# Side-chain substitutions in a minibinder against kinesin light chain

The target is kinesin light chain from Rotaria sp. Silwood2, possibly a single domain of it: MGDYDRAERYYRVMLQESTVDTDQMELAELYNNLGSVLSRKGDHQLAFETLEKSLDIYFKDEAKPRPSAFASLYNNMGLVCFELGEYEEALKGYTAALNTMSKYVDDDHSGFGTIYNNMANLYFTCGKYSAAIEYLDKTLELEQRILPSCHPSL

The starting minibinder has 67 residues: SKKFELFLIRADLLILIYDAFDIGEDPESIFFKAKEYIKESFKDYGLDPEEEEKAIKELEKKLEKRK

Here is the predicted structure of the unmutated complex.
Amino acid sequence: MGDYDRAERYYRVMLQESTVDTDQMELAELYNNLGSVLSRKGDHQLAFETLEKSLDIYFKDEAKPRPSAFASLYNNMGLVCFELGEYEEALKGYTAALNTMSKYVDDDHSGFGTIYNNMANLYFTCGKYSAAIEYLDKTLELEQRILPSCHPSL
Amino acid sequence: SKKFELFLIRADLLILIYDAFDIGEDPESIFFKAKEYIKESFKDYGLDPEEEEKAIKELEKKLEKRK
Repeated sequence: MGDYDRAERYYRVMLQESTVDTDQMELAELYNNLGSVLSRKGDHQLAFETLEKSLDIYFKDEAKPRPSAFASLYNNMGLVCFELGEYEEALKGYTAALNTMSKYVDDDHSGFGTIYNNMANLYFTCGKYSAAIEYLDKTLELEQRILPSCHPSL
Repeated sequence: SKKFELFLIRADLLILIYDAFDIGEDPESIFFKAKEYIKESFKDYGLDPEEEEKAIKELEKKLEKRK
């Protein structure tokens, strides 16, 4: 697994290079990204703690996060739960992410696709194939709306 | 474990606070609504009273910076 190891090193270096002058919203996003990578590597407890550090920054800092960044935090916590096999909790996290996006973000934002895919994978894993297909259809419908104006997230 | 529920409550609380600030709601009104949310959520999930106290202190600190 080279890609996740490289991603982890990258985010740890970025965090290590941060200073007291570092934008706190950028720092929160680095912790969020690192937490996601740690979850995919199987480091679930550390992933959870790392995502909590992102949330802690939002509580301490005066700046308001971008709604899509905050939705990403919910989504990644849902992913931690999914990787642990806690599917009800995963659904709650993904649903909170989707609600945040729907309320504050335009419906053609690529972040919807990430959440739809995660929900589809959750339903597929649980054997709820009709629901999984419904969310895959939502992903395709989104892709039709954002092309050619937007590219999928890298 | 109850860690996920605590995370959800804290994240939801921030959404409640940001929305209230956006419409110019006064800090005392925000504190009241947010504290009630914490109490109800902790009761609903059966969460530790020590964690509830920590959540309320965190709320107090968050709102002190905003007048």

The binder's first helix lies across a largely helical site. Binder Phe7, Ala11 and Leu14 face a hydrophobic surface formed by target Leu55, Tyr58, Phe59, Phe70, Leu73, Tyr74 and Met77. Binder Arg10, Asp19 and Asp22 add salt bridges, and the third helix reaches the target's Phe59 and the loop beyond it.

All structures and binding effects described here are calculated, not measured. Each candidate is made from, and compared with, the best design so far, called the template.

## Phe4Tyr + Asp19Trp

Binder Phe4 rests against target Met77, Cys81, Glu89 and Lys92, while Asp19 pairs with target Lys103 and hydrogen-bonds to Tyr104. The candidate is predicted to be strongly deleterious. Tyr4 keeps most of its neighbors, but Trp19 only touches target Tyr104. The loss of both polar links is a likely cost.

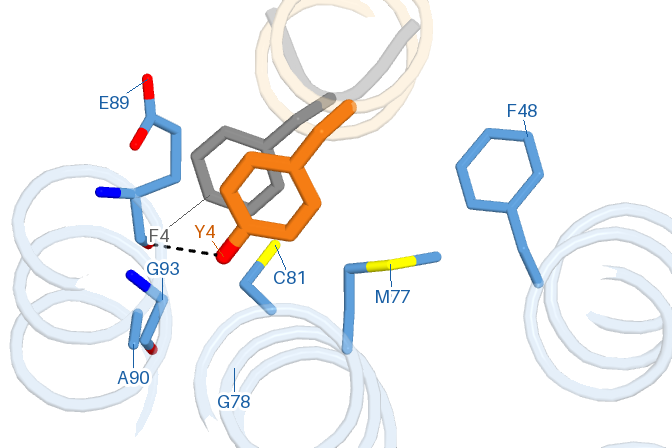
Phe4Tyr near target Met77, Cys81 and Glu89, with the old side chain gray, the new one orange and target residues blue. Only one of the repeated predictions is pictured each time, with dashes for its possible hydrogen bonds; the text goes by what most predictions agree on, which may be fewer bonds.

## Arg10Lys + Arg66Met

Binder Arg10 lies over target Leu55 and Phe59 and forms a salt bridge with Asp56; binder Arg66 grazes target Glu62. The calculation disfavors this pair. Lys10 retains the same partners, Met66 has no lasting contact, and binder Ala11 shifts from target Phe70 to Leu55. These changes offer no clear explanation.

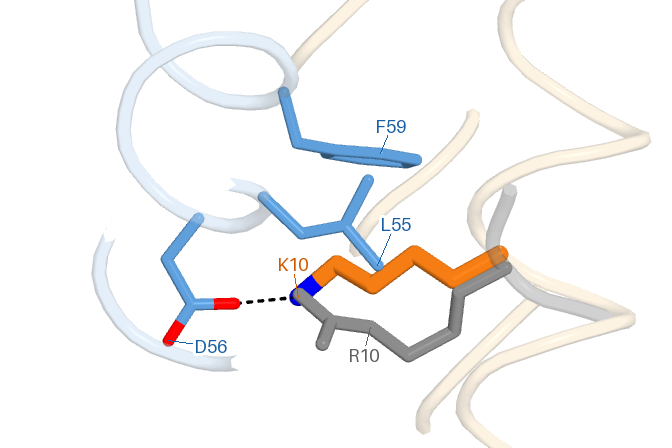
Arg10Lys beside target Leu55, Asp56 and Phe59.

## Asp19Val + Asp22Trp

The two binder aspartates pair with target Lys103 and Lys64, respectively. Replacing both is predicted to be severely damaging. Val19 touches target Tyr104 without a hydrogen bond, while Trp22 bonds to the target's Pro65 backbone and meets Arg66, Pro67, Phe70 and Tyr104. The added packing apparently cannot repay two lost salt bridges.

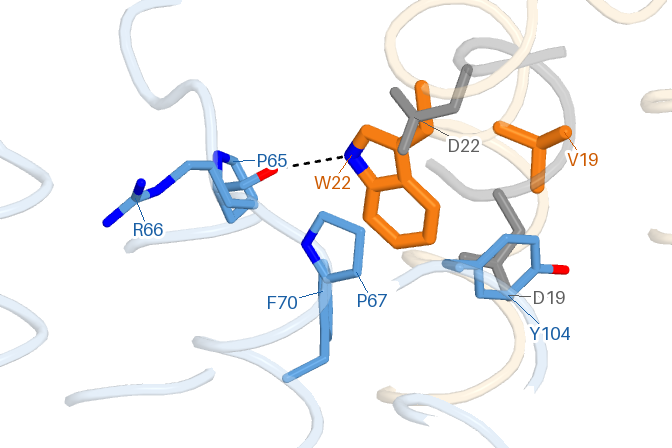
Asp19Val + Asp22Trp near target Pro65, Phe70 and Tyr104, with the old binder laid onto the new pose.

## Ala11Glu + Lys62Pro

Binder Ala11 faces target Phe70 and Tyr74, and Lys62 hydrogen-bonds to the target backbone at Tyr58 and Asp61. This candidate is heavily disfavored by the calculation. No reliable binding geometry emerges, plausibly because glutamate puts charge on a hydrophobic surface and proline disturbs the third helix.

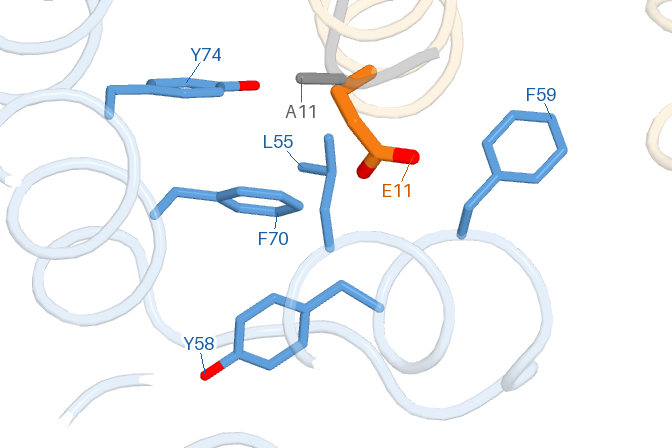
Ala11Glu among target Leu55, Phe70 and Tyr74.

## Asp22Trp + Glu58Met

Binder Asp22 pairs with target Lys64, while Glu58 touches target Phe59 near the similarly charged Asp56. A large deleterious effect is predicted. Met58 keeps the packing and removes the repulsion, but Trp22 finds no stable partner. The lost salt bridge may outweigh that relief.

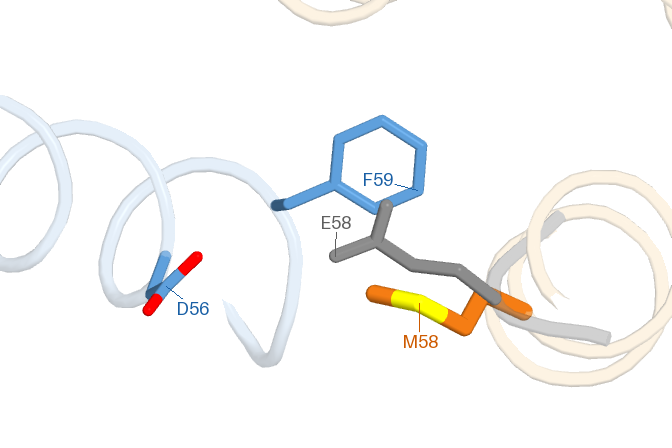
Glu58Met beside target Asp56 and Phe59.

## Ala11Leu + Arg66Leu

Binder Ala11 offers a methyl group to target Phe70 and Tyr74, and Arg66 just reaches target Glu62. The substitutions are predicted to be beneficial, and both enter the template. Leu11 contacts target Leu55, Phe70, Leu73 and Tyr74, while Leu66 remains peripheral. Better filling of this hydrophobic pocket is the likely reason, although neither substitution is tested alone.

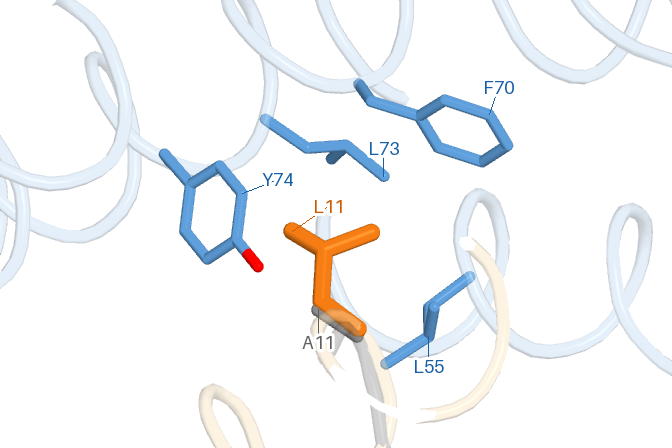
Ala11Leu among target Leu55, Phe70, Leu73 and Tyr74.

## Ile15Lys + Lys62Glu

In the new template, Ile15 meets target Phe70, Tyr74 and Tyr104, and Lys62 still bonds to the target backbone. The calculation strongly disfavors the candidate. Lys15 approaches target Lys103, while Glu62 loses the backbone bonds and sits near target Asp61. Both probably suffer charge repulsion.

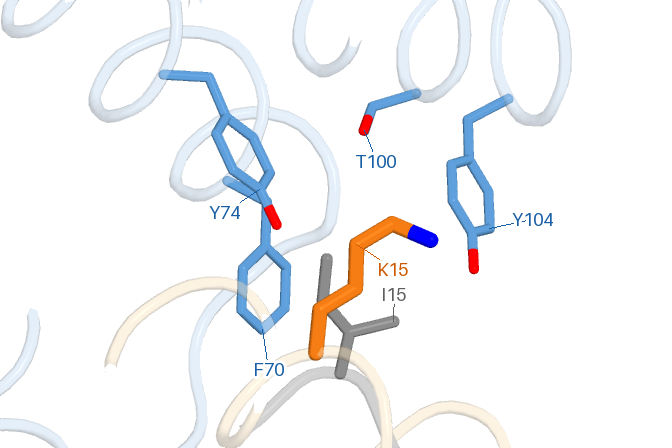
Ile15Lys near target Phe70, Tyr74, Thr100 and Tyr104.

## Leu11Met + Leu14Arg

Binder Leu11 occupies the pocket, and Leu14 lies against target Tyr58, Phe59 and Phe70. This combination is predicted to be highly damaging. Both new residues keep those neighbors, and Arg14 adds hydrogen bonds to the target backbone at Tyr58 and Ala63. These may not compensate for stripping water from a charged group.

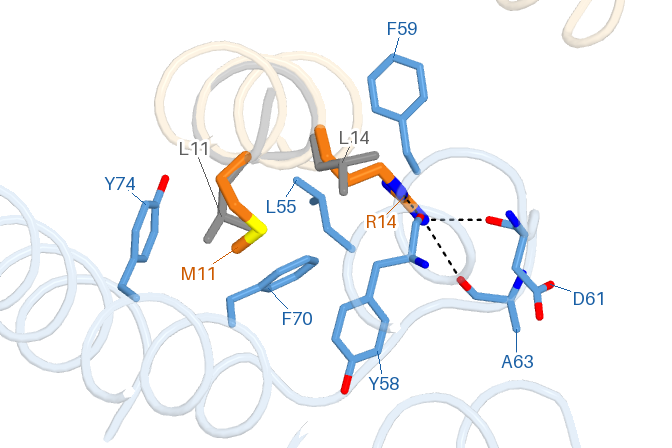
Leu11Met + Leu14Arg near target Leu55, Tyr58, Phe59 and Phe70.

## Phe4Met + Lys65Phe

Binder Phe4 now touches target Met77 and Cys81, and Lys65 touches target Lys60. The change is predicted to be neutral, so the template stands. Met4 reaches target Phe48, Cys81, Leu84 and Glu86, while Phe65 stays on Lys60, suggesting an even exchange of contacts.

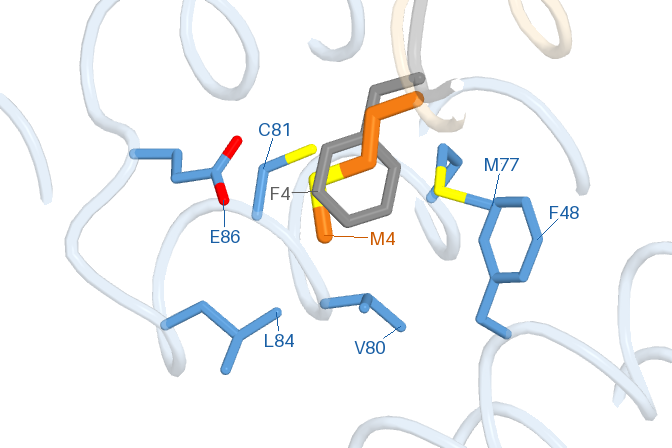
Phe4Met near target Phe48, Cys81, Leu84 and Glu86.

## Lys3Ser + Tyr18Leu

Binder Lys3 hydrogen-bonds to target Gln45. Binder Tyr18 bonds to the target's Ala63 backbone and rests on Lys64, Pro65 and Phe70. Together the substitutions are predicted to be deleterious. Leu18 moves toward target Pro67 and Tyr104, and both hydrogen bonds disappear, which may explain the decline.

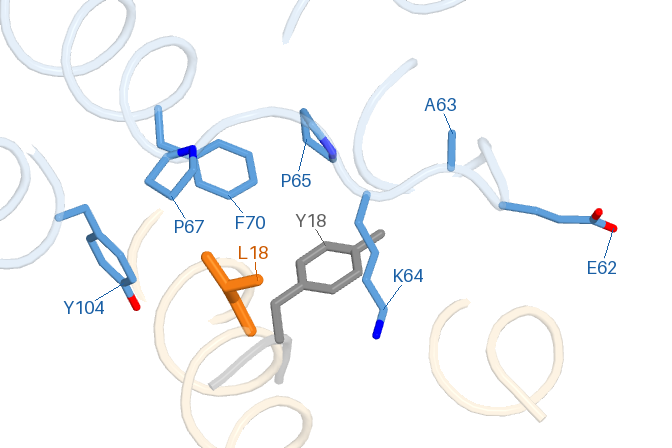
Tyr18Leu near target Ala63, Pro67, Phe70 and Tyr104.

## Glu5Asp + Tyr18Trp

Binder Glu5 pairs with target Lys92 but lies close to Glu89, and binder Tyr18 sits against the target loop. The pair is predicted to be tolerated without gain and is not carried forward. Asp5 gives up both attraction and repulsion. Trp18 covers target Ala63, Lys64 and Pro65, so aromatic packing may offset its missing hydrogen bond.

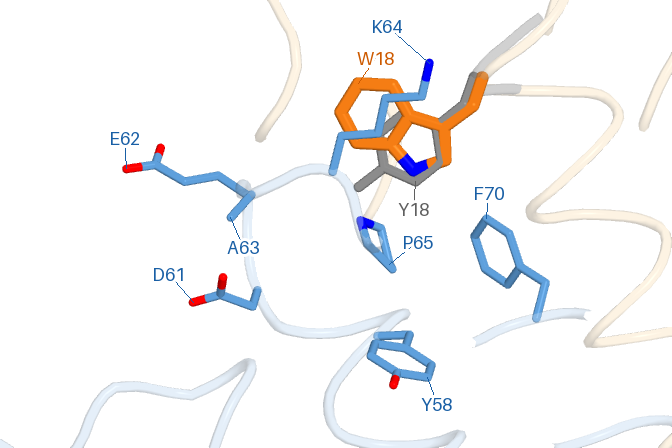
Tyr18Trp beside target Ala63, Lys64 and Pro65.

## Leu14Val + Glu58Tyr

Binder Leu14 and Glu58 both contact target Phe59, with the leucine also reaching Tyr58 and Phe70. The result is strongly disfavored by the calculation. The new residues retain these partners, but binder Tyr18 slips off target Lys64 and Pro65. Valine, shorter and less suited to a helix, may alter the fit, as may the bulky Tyr58.

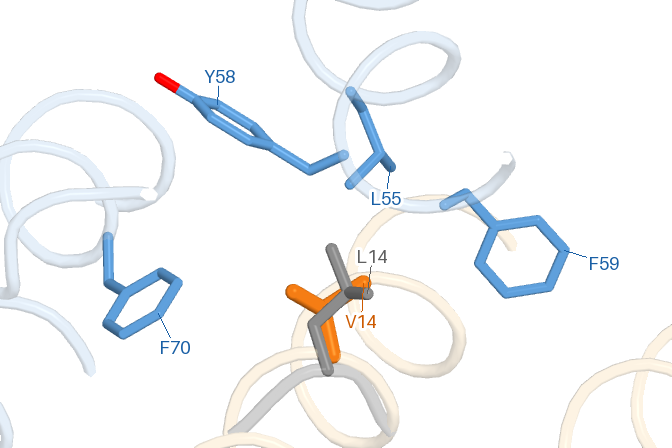
Leu14Val among target Leu55, Tyr58, Phe59 and Phe70.

## Leu11Ala + Glu58Lys

Binder Leu11 fills the hydrophobic pocket, and Glu58 lies on target Phe59 near Asp56. Severe damage is predicted. Ala11 touches only target Tyr74, and Lys58 makes no persistent contact despite the nearby negative charge. Lost packing at both positions is the probable cause.

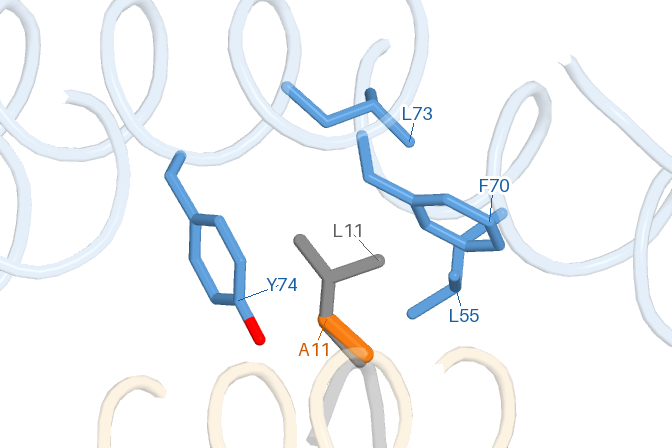
Leu11Ala among target Leu55, Phe70, Leu73 and Tyr74.

## Arg10Gln + Asp19Ser

Binder Arg10 and Asp19 form salt bridges with target Asp56 and Lys103, respectively. Neutralizing both is predicted to be highly deleterious. Gln10 retains only target Leu55, and Ser19 touches Tyr104 without a hydrogen bond. Polarity alone seems a poor replacement for complementary charge.

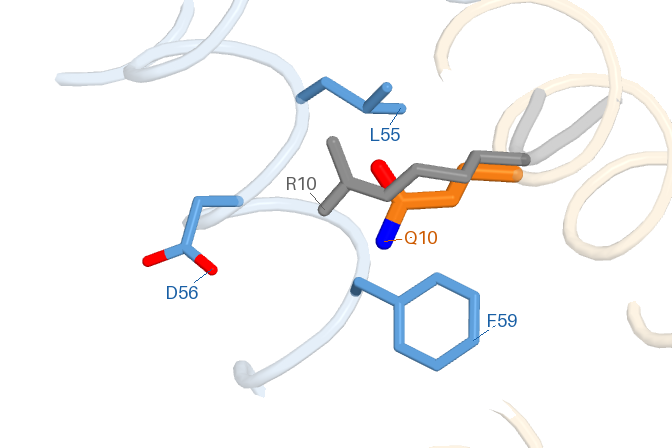
Arg10Gln beside target Leu55, Asp56 and Phe59.

## Phe7Tyr + Leu11Asp

Binder Phe7 nestles among target Phe48, Leu51, Glu52, Leu55, Leu73 and Met77, one helical turn from binder Leu11. The calculation heavily disfavors this candidate and cannot place it reliably. Burying a hydroxyl and a carboxylate in mostly nonpolar surroundings is presumably costly.

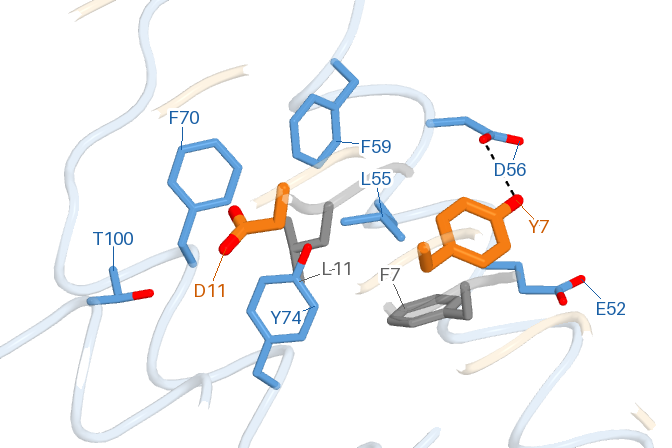
Phe7Tyr + Leu11Asp near target Glu52, Leu55, Phe70 and Tyr74.

## Phe4His + Lys65Leu

Binder Phe4 contacts target Met77 and Cys81, and Lys65 contacts target Lys60. This candidate is predicted to be advantageous and becomes the template. His4 keeps both neighbors, adds target Phe48 and hydrogen-bonds to Glu86, while Leu65 spans target Lys60, Asp61 and Glu62. Binder Ser1 and Tyr45 also gain hydrogen bonds, to target Glu86 and Lys92. Either substitution, or both, could account for the gain.

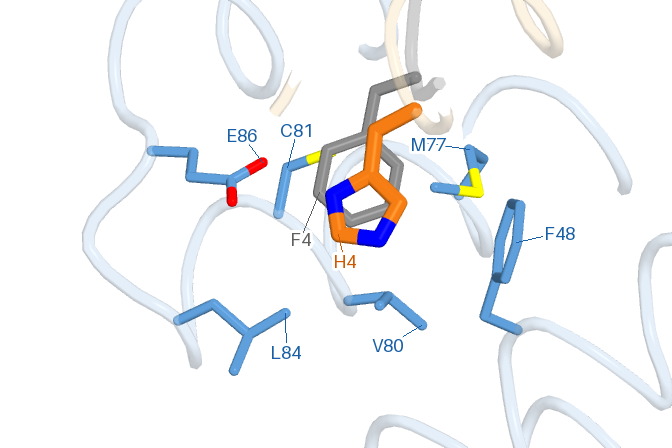
Phe4His near target Phe48, Met77, Cys81 and Glu86.

## Phe4His + Ala11Leu + Lys65Leu + Arg66Leu

The best design overall has a confidently modelled interface and is strongly favored by the calculation over the start: SKKHELFLIRLDLLILIYDAFDIGEDPESIFFKAKEYIKESFKDYGLDPEEEEKAIKELEKKLELLK

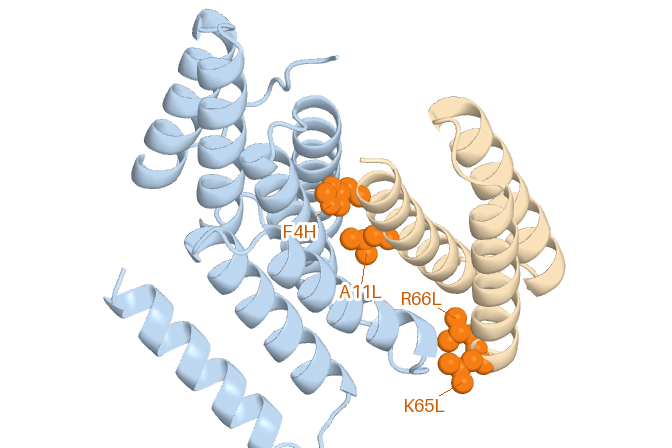
The final complex, with the target pale blue, the binder pale orange and side chains that differ from the start as orange spheres.

Because substitutions come in pairs, preferences at single positions remain inferences. The predictions favor a hydrophobic stripe on the binder's first helix, made of Phe7, Leu11, Leu14 and Ile15, covering the target surface around Leu55, Phe59, Phe70 and Tyr74. Around it they favor complementary charges, with binder Arg10, Asp19 and Asp22 facing target Asp56, Lys103 and Lys64.

The target loop appears to suit an aromatic residue at binder position 18 and a hydrogen-bond donor such as lysine at 62. Binder positions 4 and 65 allow more variety, and histidine with leucine is the best combination modelled.

The predictions argue against charging or shrinking the hydrophobic stripe, placing proline or glutamate at binder position 62, and trading the three flanking salt bridges for bulk or uncharged polar groups.